# Minibinder replacements against a Phytophthora MULE transposase domain protein

A helical tryptophan, with an arginine one turn away, marks one edge of this site on a MULE transposase domain-containing protein from Phytophthora. Beside it lie hydrophobic strand residues. All structures and outcomes here are computational predictions, untested by experiment.

Target sequence: MSRRFETVLQDLPSLSTVQNFVQHYSRTHLTCNDRVDDLRKWIHGRAFTGREDLAQPFTYAWDLDADGKPVVGNSSEERPFVVGLTTKTLMLRLMRPPESFVLHVDATYKLIYRWYPVFVVGISDRSRGFHLVSMFIISGETQDVIQPMLMALRRLYSVISGQAW

Starting 75-residue minibinder: DKEIEELKKEFQEELEKLKKENFSDEEVKEFYEDMMAFLAMMKELFKIGFNLKEIKMFLKSYLKYVKKFVKKREQ

A model of the two together, with the target as the first chain:
Amino acid sequence: MSRRFETVLQDLPSLSTVQNFVQHYSRTHLTCNDRVDDLRKWIHGRAFTGREDLAQPFTYAWDLDADGKPVVGNSSEERPFVVGLTTKTLMLRLMRPPESFVLHVDATYKLIYRWYPVFVVGISDRSRGFHLVSMFIISGETQDVIQPMLMALRRLYSVISGQAW
Amino acid sequence: DKEIEELKKEFQEELEKLKKENFSDEEVKEFYEDMMAFLAMMKELFKIGFNLKEIKMFLKSYLKYVKKFVKKREQ
């Protein structure tokens, strides 16, 4: 159980805030399979391998398919998904004592890629700076997006930092 | 490309404000590196069809957080 993520859960957006945001944008795009297919191709083409350069953007997720790539819907149904986008440089900002920072998730961004909301995750530290850590592309059908985001973040951090707990 | 340069300019203006508010050179350097990584991610989003308006919303929201935490530091 990682203390890094347990100390920051207090500032998470309310469930009703997330649900209202998702419902509003989901109503305008009930089905669009070719848009999901294009998004899946883009995500899979950038899926994390571990061999990326420090500033190279990549995608990641908790839910992975048989090829180890993020799950992004299917061609006949919209399936819930939570897919992160970050770089090694940004993830390495988490290599700090867990008591030294607070993790923030912001659902107030109204950025929509084909009606998928985008969340931004960052940290604040003792010097009161703010650092971007990751963004996430969220399907409109997921009611609880926070847990998959944190699980994906935790696993990716372990791989990139090499830290054992 | 011109849109990305506009975003860089807006970020640099906010960085100069942070320097005036007694952030260390190391803190400013870290913010700059984070923004360069952010812009690299935005270039990827342009490839799948995000437009400049959407990307500017990201930048403005990110800068809103930067300003929020700078304001807390002053208090």

The binder meets the target mainly through its second and third helices. Each variant is built on and compared with the working design, the best so far.

## Y62F

Predicted affinity after Y62F stands below that of the starting design, which stays. Tyr62, on the third helix, packs against target Leu132. Removing its hydroxyl leaves no reliable pose, a result the original contact does not explain.

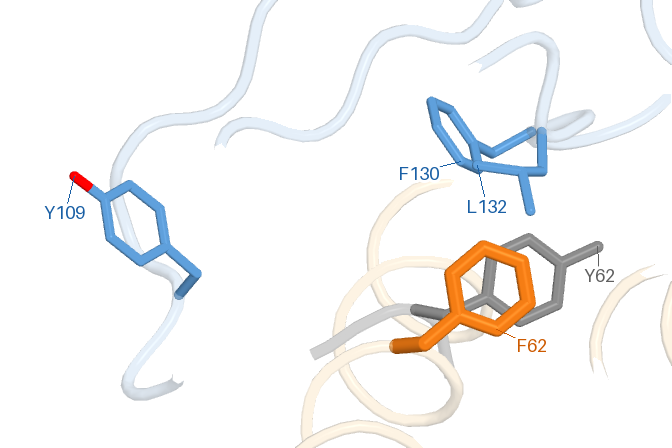
Y62F near target Tyr109, Phe130 and Leu132, with the old side chain gray, the new one orange and target residues blue. These views use one predicted model apiece and draw its polar contacts as dashes; the text counts only contacts that most of the models share.

## A37S

A37S makes predicted binding stronger and enters the working design. On the second helix, serine keeps alanine's packing against target Thr87 and Leu90 and adds a hydrogen bond to Thr87. The gain probably comes from supplying a polar partner with little extra bulk.

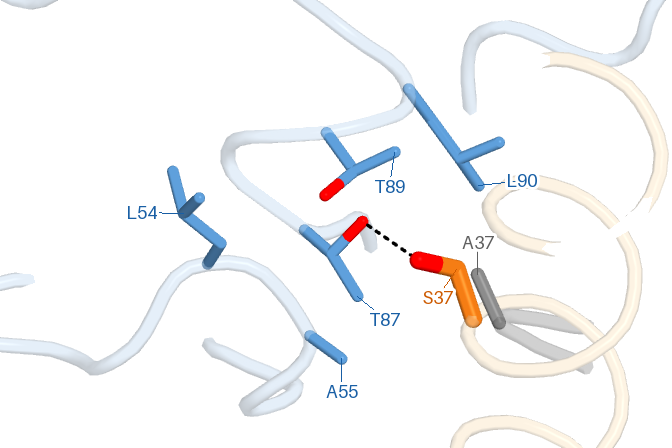
A37S beside target Thr87, Thr89 and Leu90.

## F58V + S61K

With F58V + S61K, binding is likely to be far better, and both are carried forward. On the third helix, Phe58 lies against target Tyr109, Leu111, Val120 and Met135; the smaller valine meets Val118 and Met135. Ser61 touches only target Tyr109, whereas lysine forms salt bridges with Asp11 and Asp106 and hydrogen-bonds to the Ala107 backbone. Charge pairing is a plausible contributor, but neither replacement is isolated.

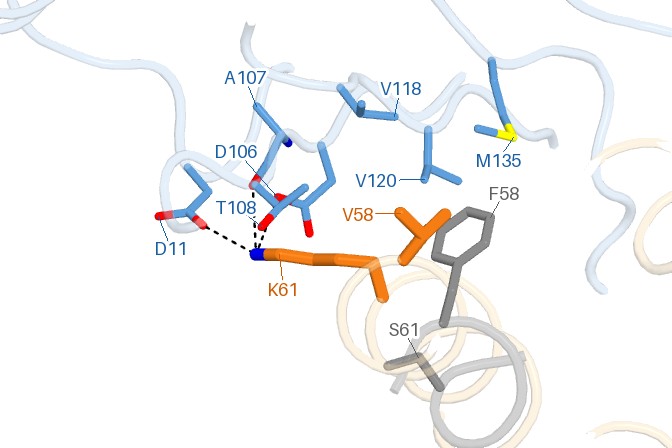
F58V + S61K among target Asp11, Asp106, Ala107, Val118 and Met135.

## D34L + K47S

D34L + K47S renders the modelled binder much less sticky, and the pair is dropped. On the second helix, Leu34 still touches target Arg93 but loses aspartate's salt bridge to it and hydrogen bond to His131. Ser47 removes a positive charge near target Arg46 and hydrogen-bonds to Trp42, apparently without making up the loss.

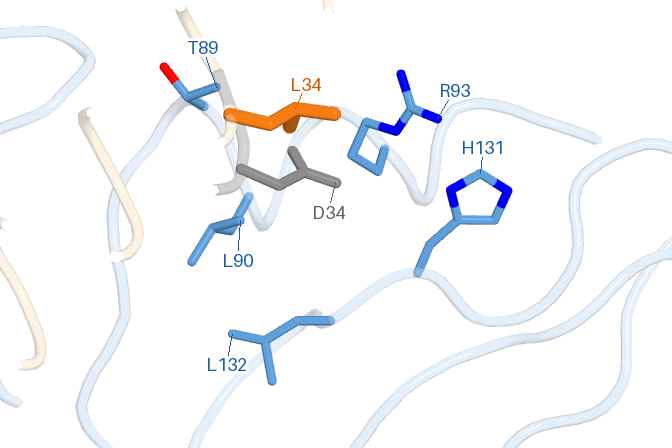
D34L near target Leu90, Arg93 and His131.

## S37I + L45Y + K61H

Variant S37I + L45Y + K61H brings a large predicted affinity loss and is set aside. No dependable pose emerges. Isoleucine cannot make Ser37's hydrogen bond, tyrosine may crowd Leu45's place against target Trp42 and Leu85, and histidine is shorter than lysine and mostly uncharged. Any could be responsible.

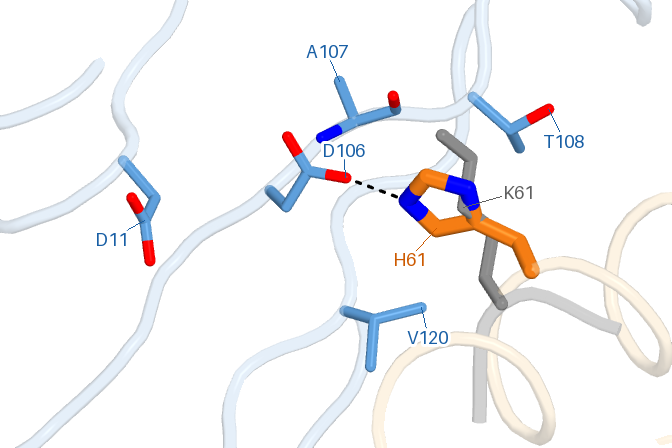
K61H near target Asp11, Asp106 and Ala107.

## G49F + V58R

Predicted affinity after G49F + V58R falls far below that of the working design, which is kept. Gly49, in the loop between the two helices, makes a backbone hydrogen bond to target Arg114. The variant has no trustworthy pose; phenylalanine may strain the loop, or arginine may bury a charge against target Val118 and Met135.

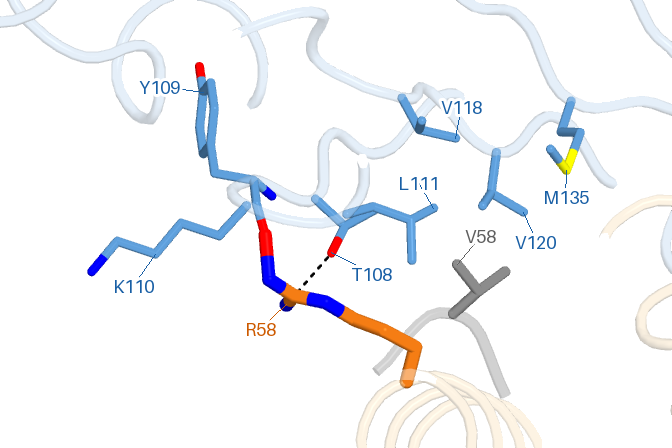
V58R among target Leu111, Val118, Val120 and Met135.

## E30N + E33L + K47Y

E30N + E33L + K47Y weakens predicted binding and is not adopted. Both second-helix glutamates form salt bridges with target Arg93. Asn30 retains a hydrogen bond to it, while Leu33 makes no lasting contact. Tyr47 gains packing on target Trp42, but the lost charge pairs may matter more.

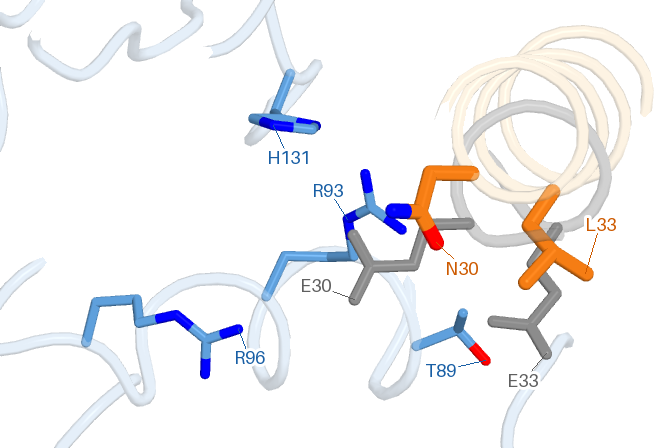
E30N + E33L near target Arg93, Arg96 and His131.

## K47R + V58L + R73F

If K47R + V58L + R73F is made, binding is likely to be far poorer, so the working design stands. Arg47 preserves the like charge near target Arg46, Leu58 trades target Val118 for Leu111, and binder position 73 only grazes the target either way. Binder Glu30 also loses its salt bridge to target Arg93. These shifts point to no single cause.

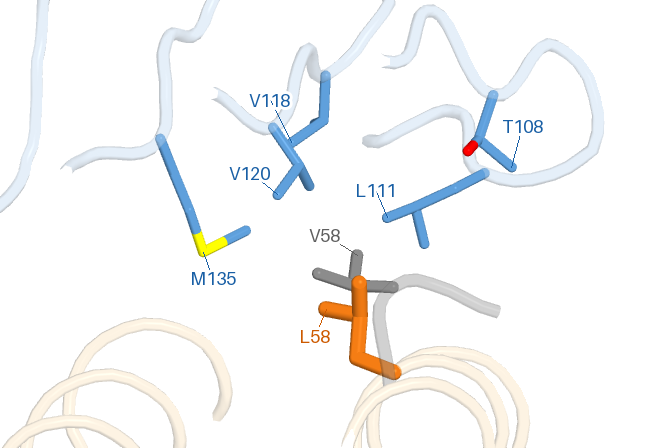
V58L among target Leu111, Val118 and Met135.

## E30K + E33A + E44Q

E30K + E33A + E44Q leaves the binder with much less predicted grip and is discarded. It removes the acids that pair with target Arg93 and Arg46, and places a lysine where Arg93 could repel it. No reliable pose remains, plausibly because both charge anchors are weakened together.

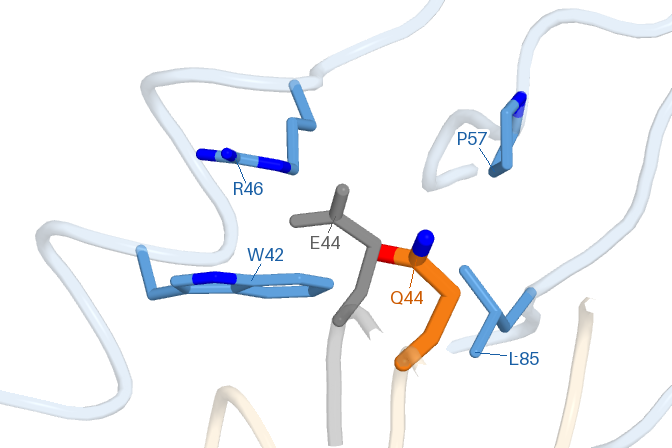
E44Q near target Trp42, Arg46 and Pro57.

## D1S + F31Y + D34E

Variant D1S + F31Y + D34E gives a predicted affinity gain and becomes the working design. Binder position 1 makes no steady contact either way. Phe31 has none at this stage, whereas tyrosine hydrogen-bonds to the backbone of target Phe130 and packs on His131. The longer Glu34 keeps aspartate's polar bonds and adds packing on target Arg93 and His131. Either second-helix replacement could account for the gain.

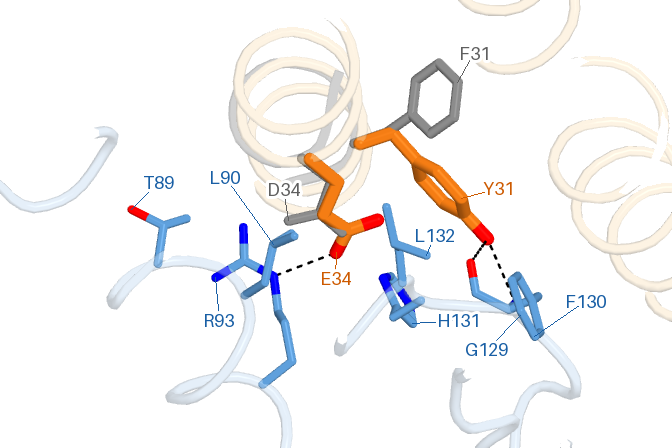
D34E + F31Y beside target Arg93, Phe130 and His131.

## I48P

Predicted affinity after I48P stands far below that of the working design, so isoleucine stays. Ile48 ends the second helix, packing on target Trp42 and Trp115. Proline holds neither contact and, lacking a backbone NH, may also distort the helix end.

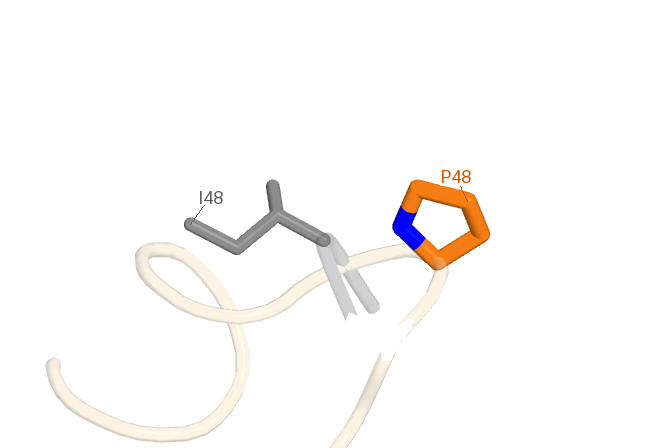
I48P, with the old binder laid onto the new pose and no target residue near enough to draw.

## I48P + E54Q

I48P + E54Q makes predicted binding much weaker, and neither is retained. Pro48 again loses both target tryptophans, and the pose shifts. On the third helix, Glu54 packs on target Leu111, while glutamine only brushes Ile112. Since proline alone causes a large loss, glutamine's effect is unclear.

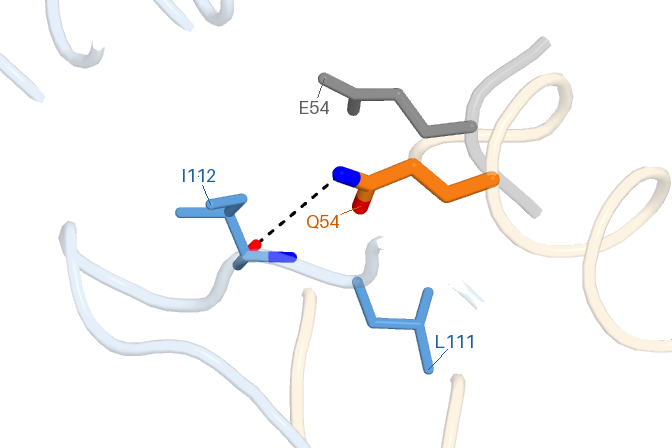
E54Q near target Leu111 and Ile112, with the old binder laid onto the new pose.

## M57A

With M57A, binding is likely to be comparable, and the working design keeps methionine. This third-helix side chain packs on target Thr108, Lys110 and Leu111; alanine reaches only Leu111. The extra contacts seem to contribute little.

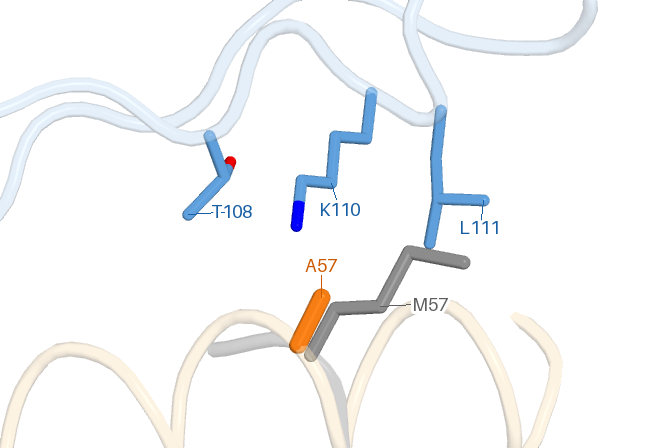
M57A beside target Thr108, Lys110 and Leu111.

## K72Y

K72Y leaves the modelled binder about as sticky as before and is not taken up. Lys72, late in the third helix, has no stable target contact, and tyrosine merely skims target Arg126. The position appears peripheral.

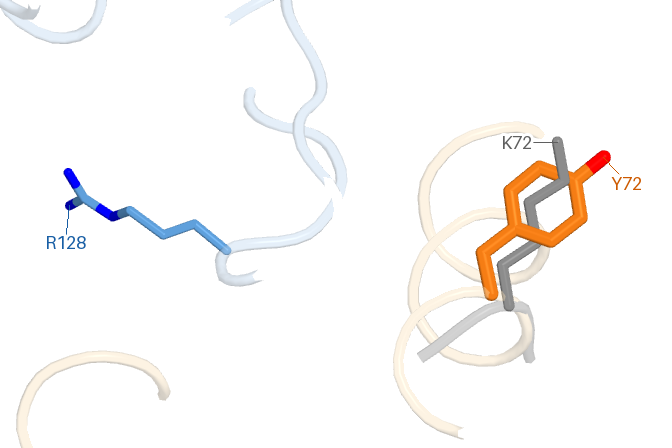
K72Y near target Arg128.

## S1D + Y31F + F50I

Variant S1D + Y31F + F50I shows a large predicted affinity loss and is dropped. Binder position 1 remains uninvolved. Phe31 loses tyrosine's contacts with target Phe130 and His131. In the loop, Phe50 packs on target Trp115 and Val118, but isoleucine only grazes Leu111 and Ile112. Both losses may contribute.

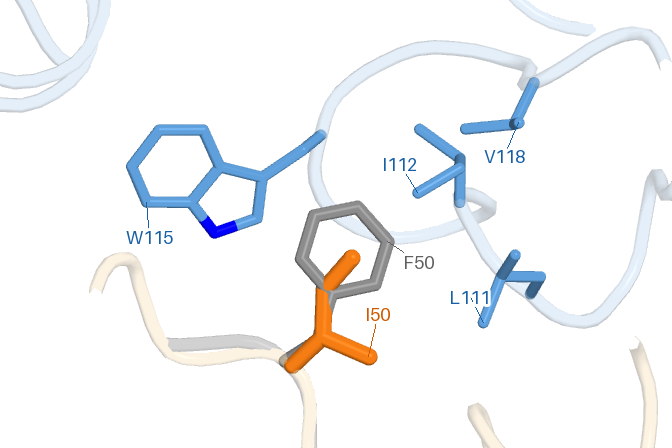
F50I near target Leu111, Ile112, Trp115 and Val118.

## F69H

Predicted affinity after F69H sits below that of the working design, so phenylalanine remains. Phe69, on the third helix, packs against target His104, Ser124, Gly129 and Phe130. Histidine keeps only Gly129 and picks up Arg128, suggesting that a smaller, more polar ring fills this recess less well.

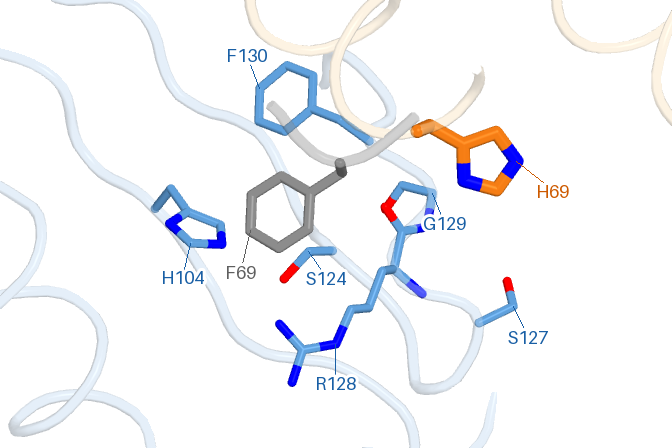
F69H among target His104, Ser124, Arg128, Gly129 and Phe130.

## E27M + E44I + F69Q

E27M + E44I + F69Q greatly weakens predicted binding and is set aside. Binder Glu27 scarcely reaches target Ser127, but Glu44 bonds to target Trp42 and Arg46, which isoleucine's side chain cannot do. Gln69 also removes the aromatic ring. With no dependable pose, these effects cannot be separated.

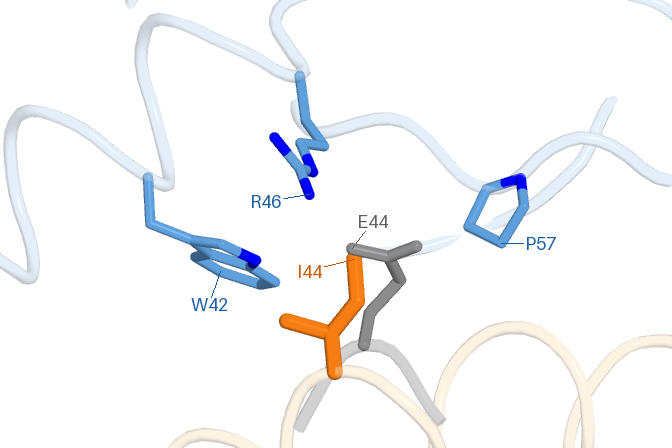
E44I near target Trp42, Arg46 and Pro57, with the variant laid onto the earlier design's pose.

## F50V + E54K + K61A

If F50V + E54K + K61A is made, binding is likely to be poorer, and the working design is unchanged. Val50 moves from target Trp115 and Val118 to Leu111 and Ile112. Ala61 gives up all of lysine's contacts, including the salt bridge to target Asp106. Lys54 adds a hydrogen bond to the backbone of target Lys110, apparently too little to compensate.

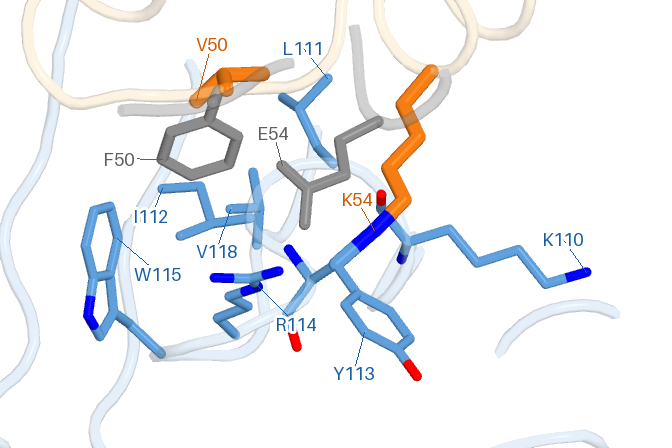
E54K + F50V near target Lys110, Leu111, Ile112, Trp115 and Val118.

## The resulting design

The best design carries D1S + F31Y + D34E + A37S + F58V + S61K. It is predicted to bind far better than the start, with a confidently modelled interface.

Final sequence: SKEIEELKKEFQEELEKLKKENFSDEEVKEYYEEMMSFLAMMKELFKIGFNLKEIKMVLKKYLKYVKKFVKKREQ

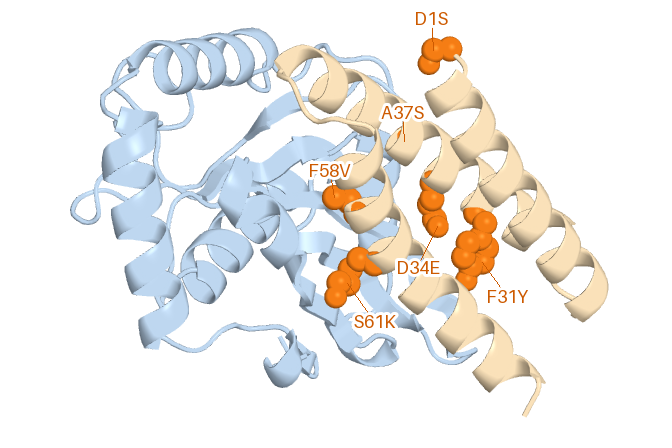
The final complex, with the target pale blue, the binder pale orange and side chains that differ from the start as orange spheres.

## What this target wants

The predictions favor a hydrophobic center bordered by matched polar groups. Binder Phe38, Met41, Met42 and Leu45 cover target Leu85, Leu90, Leu132 and Met135. Single replacements support a small hydroxyl at binder position 37 for target Thr87, isoleucine over proline at 48 for the two tryptophans, tyrosine at 62 and a nonpolar ring at 69.

Combined replacements give less certain support to the remaining binder positions: acids at 30, 33 and 34 around target Arg93, glutamate at 44 for Arg46, lysine at 61 for Asp106, tyrosine at 31 for the Phe130 backbone, and phenylalanine at 50 with compact valine at 58 against Val118.

The predictions disfavor removing those charges, shrinking the rings at binder positions 50 and 69, enlarging position 58 or putting proline at 48. Binder positions 57 and 72 appear more tolerant, although each has been tried with only one replacement.